# Side-chain variants of a minibinder against pyridoxine/pyridoxamine 5'-phosphate oxidase

The target was a bacterial pyridoxine/pyridoxamine 5'-phosphate oxidase, an enzyme that makes the active form of vitamin B6. The site spanned strands, helices and connecting loops, mixing charged side chains with nonpolar patches.

Target sequence: MDYSDPAELRESYDGAPLDPRGLAPQPMDQFHAWFTEACEAELSEPNAMVLSTVDPDGAPSARTVLLKGYDRRGLRFFTNYRSRKGVALAREPRACVVFPWHAIRRQVIVYGFAERLSDEENDAYFAQRPHGSQLGAWASEYQSAPVADRAELDRAYARCAEQWPPGTPVPRPEYWGGFLLVPQEVEFWQGRSDRMHDRFRYRLVSGTPSEGAWQIDRLSP

Starting 64-residue minibinder: MREEFEFWLEVFVEDFKANGDKEYAKDDLREELYEVMDEPGAMNSEGHELKNEFLDLFVEIIEQ

All structures and outcomes here came from computation, so they are plausible predictions that have not been tested by experiment.

In the starting model, the binder's first helix lay along target residues P130, G132, G136, R150 and Y157. Its second helix crossed the target's T64 and L66 and presented acidic side chains to R63, K68, K85 and R129, while its third reached the target's E45. Each design was made from the running best, initially this starting sequence.

## 1. D28I

Replacing D28 in the binder's second helix with isoleucine left predicted binding about the same. The aspartate had formed salt bridges with the target's K68 and R129, whereas isoleucine lay against R129 and P130. Binder Y24 also settled onto target P130 and hydrogen-bonded to the Q128 backbone, and binder E32 gained a hydrogen bond to target S133. The new contacts may have roughly repaid the lost charge pairing. The mutation was not kept.

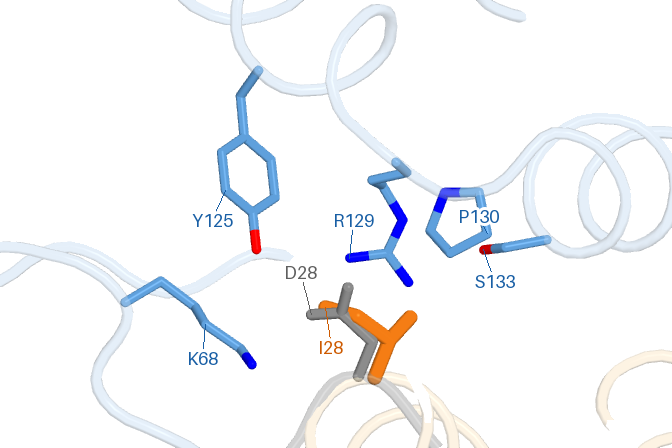
D28I near target K68, R129 and P130, with the old side chain in gray, the new one in orange and target residues in blue. The close-ups each come from a single predicted structure, whose polar contacts are dashed; only those that persist from model to model count as bonds in the text.

## 2. D28S

With serine at the same position, the modelled interaction was essentially unchanged. The short side chain made no lasting contact with the target, and binder D15 lost its hydrogen bond to the target's G132 backbone, although binder Y24 again met P130. The aspartate's salt bridges seemed to be worth little on balance, perhaps because binder E31 already paired with the same partners. The starting design remained the running best.

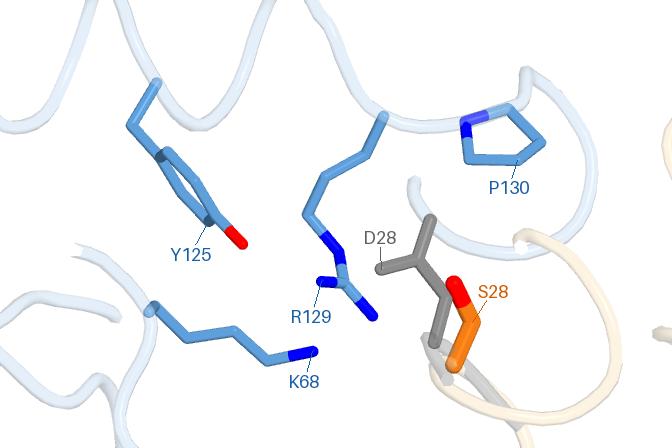
D28S with target K68, Y125, R129 and P130.

## 3. Y34A

Predicted binding was weaker when Y34, in the binder's second helix, became alanine. The tyrosine had rested on the target's E45, T64 and L66 and hydrogen-bonded to E45, while alanine only grazed T64. A broad ring with a polar tip probably suited this mixed surface, which a methyl group could hardly reach. Tyrosine stayed.

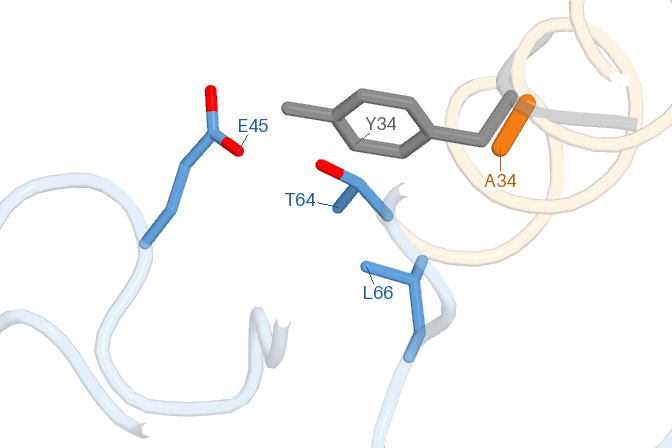
Y34A opposite target E45, T64 and L66.

## 4. V11M and E35P

Combining V11M in the first helix with E35P in the second weakened the modelled interaction. Methionine kept valine's contact with target Y157 but not with G132, and nearby binder D15 lost its hold on target P130 and G132. Proline gave up glutamate's hydrogen bond to target T79 and its salt bridge with K85.

Proline tends to disrupt helices, and methionine may have been too long for a close approach to the target, but this pair could not separate those explanations. Neither mutation was carried forward.

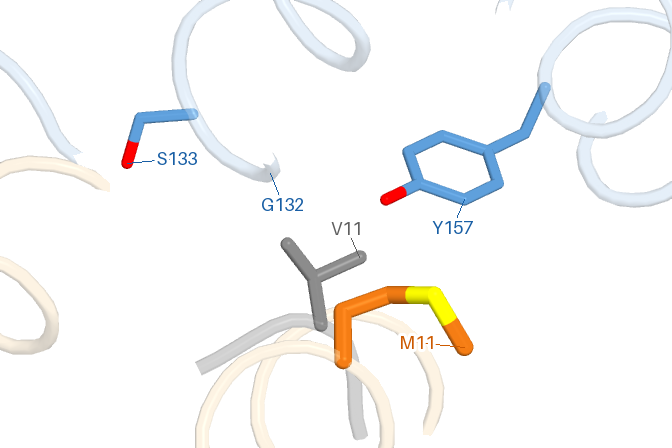
V11M beside target G132, S133 and Y157.

## 5. D38W

Tryptophan in place of D38, late in the binder's second helix, made predicted binding weaker. The aspartate had been salt-bridged to the target's R63 and K85. Tryptophan leaned against R63 and R84 but offered no countercharge, suggesting that this basic patch was better served by an acid than by extra surface area. D38 was retained.

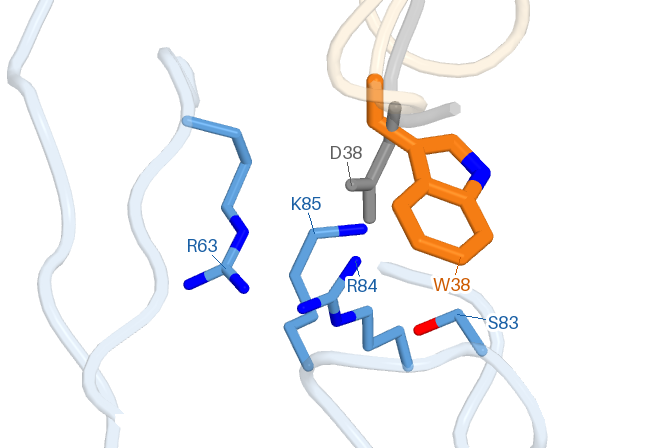
D38W among target R63, S83, R84 and K85.

## 6. E3V and E35L

The pairing of E3V in the first helix and E35L in the second made no appreciable difference to predicted binding. Valine still touched target R150, without the hydrogen bond to its backbone. Leucine still touched target T79, without the hydrogen bond or the K85 salt bridge. New hydrogen bonds from binder D28 and E32 to target R129 and S133, respectively, may have compensated.

The running best did not change, but the result suggested that losing E35's polar contacts was not enough to explain design 4.

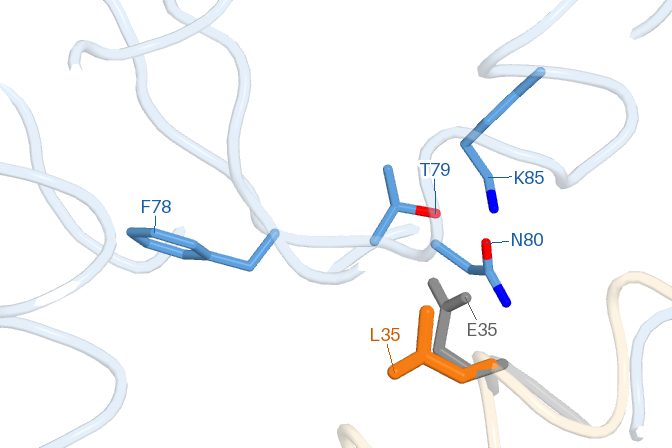
E35L with target F78, T79, N80 and K85.

## 7. A25V and D28I

When A25V and D28I were made together in the second helix, the modelled interaction got stronger. As in design 1, isoleucine traded salt bridges for packing against target R129 and P130, and binder Y24 engaged P130 and the Q128 backbone.

Since D28I alone had been neutral, A25V appeared to make the difference, at least alongside isoleucine. Neither alanine nor valine there held a steady contact with the target, so the contacts did not explain the gain; better packing within the binder was one possibility. This design became the running best.

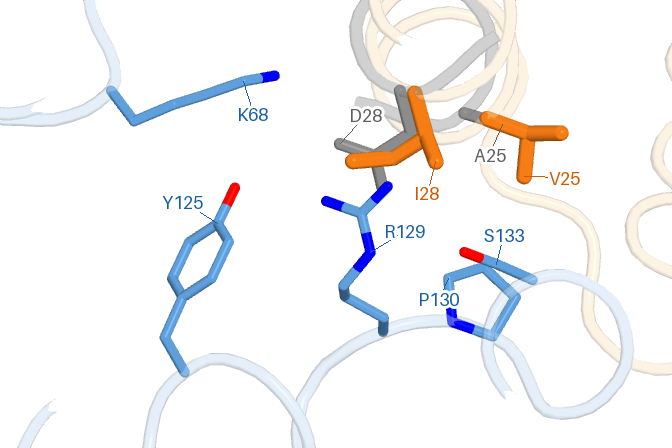
D28I and A25V, shown with target K68, Y125, R129, P130 and S133.

## 8. E3N and K51E

Predicted binding weakened with E3N in the first helix and K51E in the third. Asparagine stayed against target R150 but lost the backbone hydrogen bond. At binder position 51, a salt bridge with target E45 gave way to an acid facing an acid. Binder Y34 also stopped packing against E45, and binder M43 came away from target R63 and T64.

Repulsion was the likelier cause, since design 6 had tolerated losing the same hydrogen bond, but neither mutation was tested alone. Both were dropped.

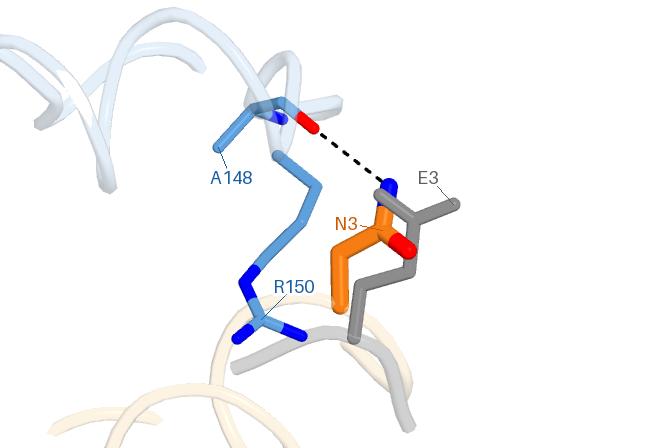
E3N next to target A148 and R150.

## 9. N19T

N19T, in the binder's first helix, strengthened predicted binding. Asparagine had made no persistent contact, whereas threonine sat against target P130, joining binder D15, Y24 and I28 around that ring. Its methyl group plausibly made a better partner for the nonpolar proline than an amide did. T19 entered the running best alongside V25 and I28.

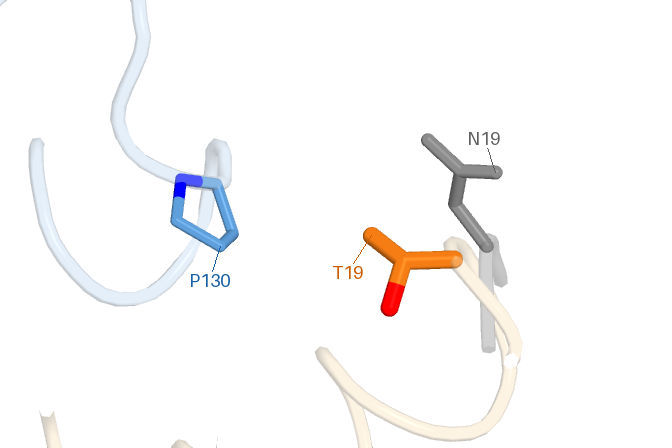
N19T and target P130.

## 10. E3D and E10D

Shortening two first-helix acids through E3D and E10D left the modelled interaction about as strong as before. Binder D3 preserved the hydrogen bond to the target's R150 backbone and also touched D149, while binder D10 preserved the R150 salt bridge. Binder F7 shifted its packing from target R150 to G136. The long, flexible arginine apparently accommodated either acid length, and the glutamates stayed.

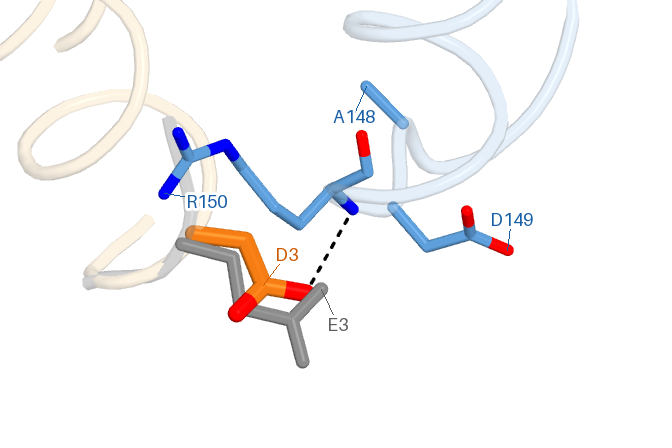
E3D alongside target A148, D149 and R150.

## 11. K51G

The modelled interaction got weaker with glycine replacing K51 in the binder's third helix. The salt bridge to target E45 disappeared, as did the packing of binder Y34 against E45 and of binder M43 against target R63. A new hydrogen bond from binder D38 to the target's K85 backbone evidently did not make up for this. Glycine removed bulk and helical preference as well as charge, so any of these could have mattered. Lysine was kept.

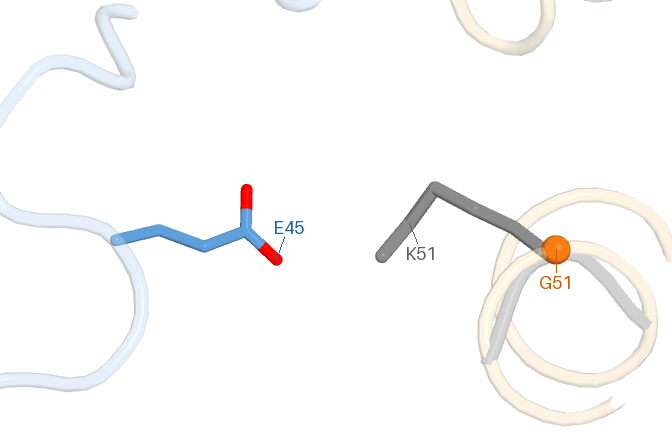
K51G across from target E45.

## 12. Y24F

Removing a hydroxyl from the second helix with Y24F had little effect on predicted binding. Both aromatic rings rested on target P130, which suggested that the ring supplied the useful contact and the hydroxyl was dispensable. The running best kept its tyrosine.

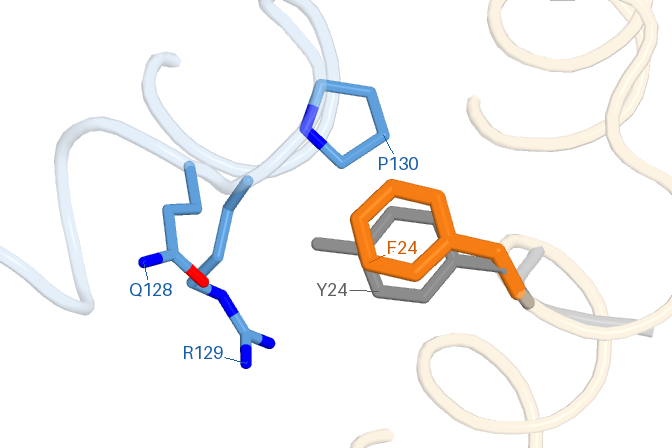
Y24F near target Q128, R129 and P130.

## 13. W8T

Exchanging W8 in the binder's first helix for threonine gave weaker predicted binding. Tryptophan had covered target G136, but threonine found no stable partner, and binder D27 also lost its hydrogen bond to target N47. Glycine leaves a helix backbone exposed, and a large, flat ring was probably well suited to lying against it. The mutation was discarded.

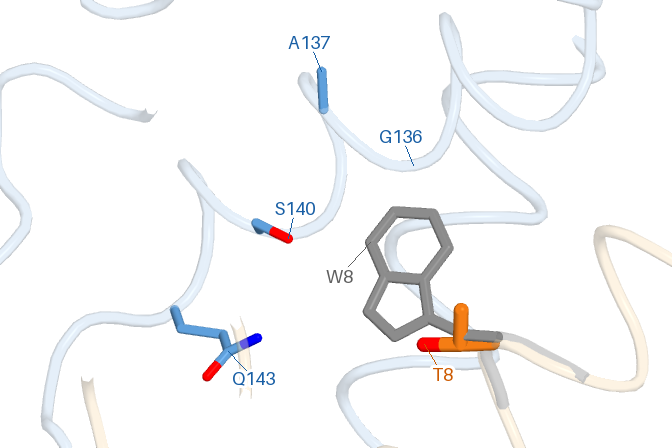
W8T with target G136, A137, S140 and Q143.

## 14. E35D and K51F

With E35D in the second helix and K51F in the third, predicted binding held roughly level. Aspartate maintained the hydrogen bond to target T79 and the salt bridge with K85, while phenylalanine merely brushed target E45. Binder R30 and D38 gained hydrogen bonds to target N47 and the K85 backbone, respectively.

The salt bridge from position 51 was therefore dispensable in this combination. Unlike in designs 8 and 11, binder Y34 kept its packing against E45, so a bulky residue at 51 may have supported it, though compensation from E35D was also possible. Neither mutation was adopted.

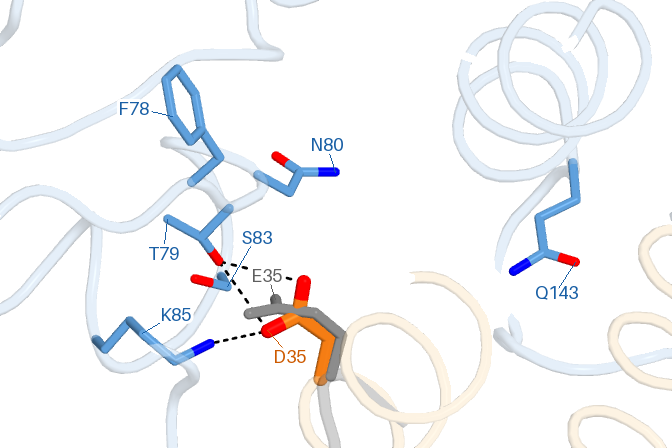
E35D amid target residues including T79, N80 and K85.

## 15. H48M

H48M, in the third helix, produced no clear change in the modelled interaction. Histidine had only skimmed target T64, and methionine made no regular contact. Binder M43 lost its packing against target R63 at no evident cost, which argued against that loss alone explaining designs 8 and 11. Histidine remained.

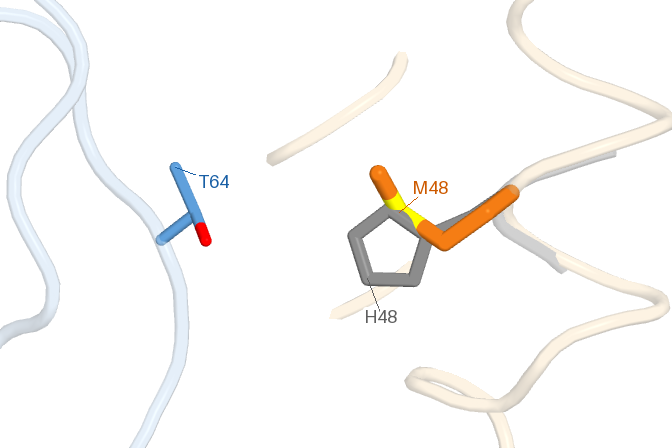
H48M and target T64.

## 16. P40N

Predicted binding became stronger when P40, at the end of the binder's second helix, changed to asparagine. Proline had made only glancing contact with target R84, and asparagine had no consistent partner, so the contacts offered no explanation. Freeing the backbone from the proline ring may have eased the turn into the following loop. N40 was carried into the running best.

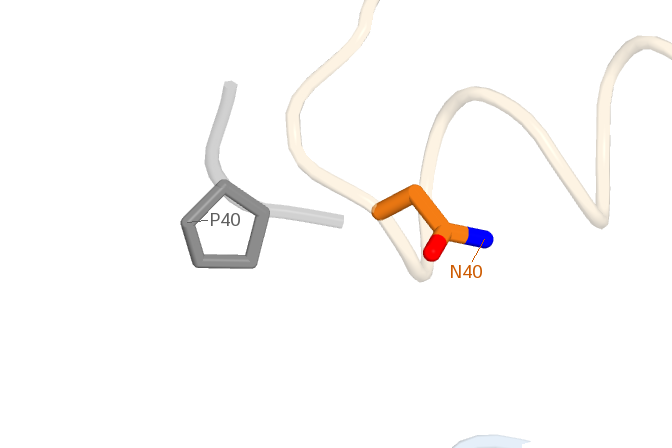
P40N, with the old binder laid onto the new pose and no target residue close enough to draw.

## 17. V11A

Trimming the binder's V11 to alanine weakened the modelled interaction. This first-helix position still reached target Y157 but no longer met G132. Binder T19 also slipped off target P130, although binder Y24 gained a hydrogen bond to the Q128 backbone. Methionine had likewise lost G132 in design 4, so valine's compact, branched shape seemed the closest fit of the three. Valine stayed.

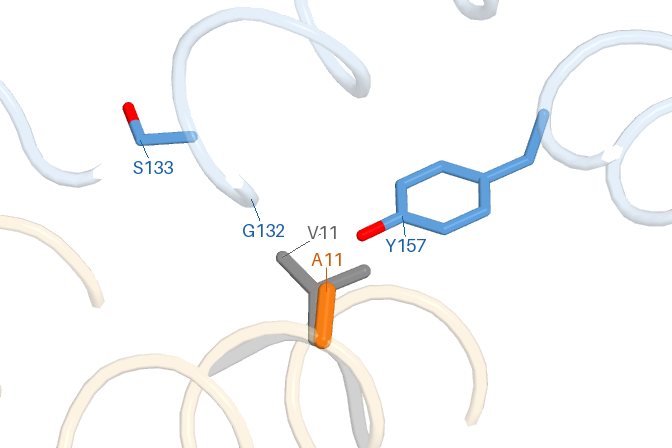
V11A facing target G132, S133 and Y157.

## The best design and what the target wanted

Design 16 was the best overall, carrying N19T, A25V, D28I and P40N. Its predicted binding was far stronger than that of the start, and its interface was modelled with confidence.

Final sequence: MREEFEFWLEVFVEDFKATGDKEYVKDILREELYEVMDENGAMNSEGHELKNEFLDLFVEIIEQ

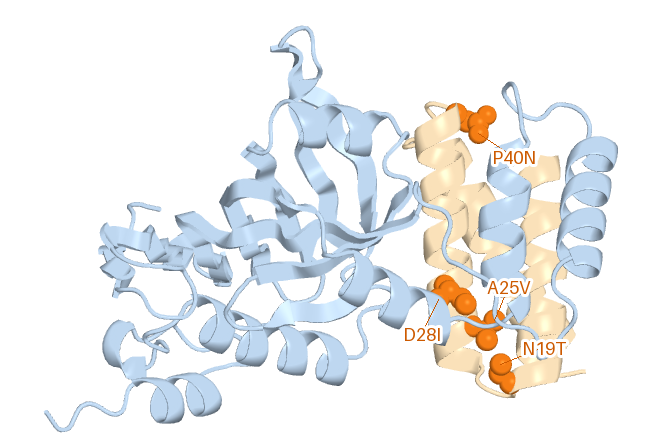
The whole final complex, with the target in pale blue, the binder in pale orange and side chains that differ from the start as orange spheres.

Along the target's P130 to G136 stretch, the predictions favored close nonpolar packing. That meant a large ring at binder position 8 over G136, valine at 11 against G132 and Y157, and threonine at 19 on P130. Isoleucine at binder position 28 and either tyrosine or phenylalanine at 24 completed the cover around that proline.

Elsewhere they favored tyrosine at binder position 34, across target E45, T64 and L66, and an acid at 38, facing target R63 and K85. Lysine suited binder position 51, although phenylalanine was tolerated in one pairing. Binder positions 3 and 35 accepted either a shorter acid or a nonpolar residue in the combinations tried. Valine at 25, alongside I28, and asparagine at 40 were favored without any steady target contact.

The predictions disfavored small replacements at binder positions 8, 11 and 34, tryptophan at 38 and glycine at 51. Glutamate at 51, methionine at 11 and proline at 35 also looked worth avoiding, though each was seen only alongside another mutation.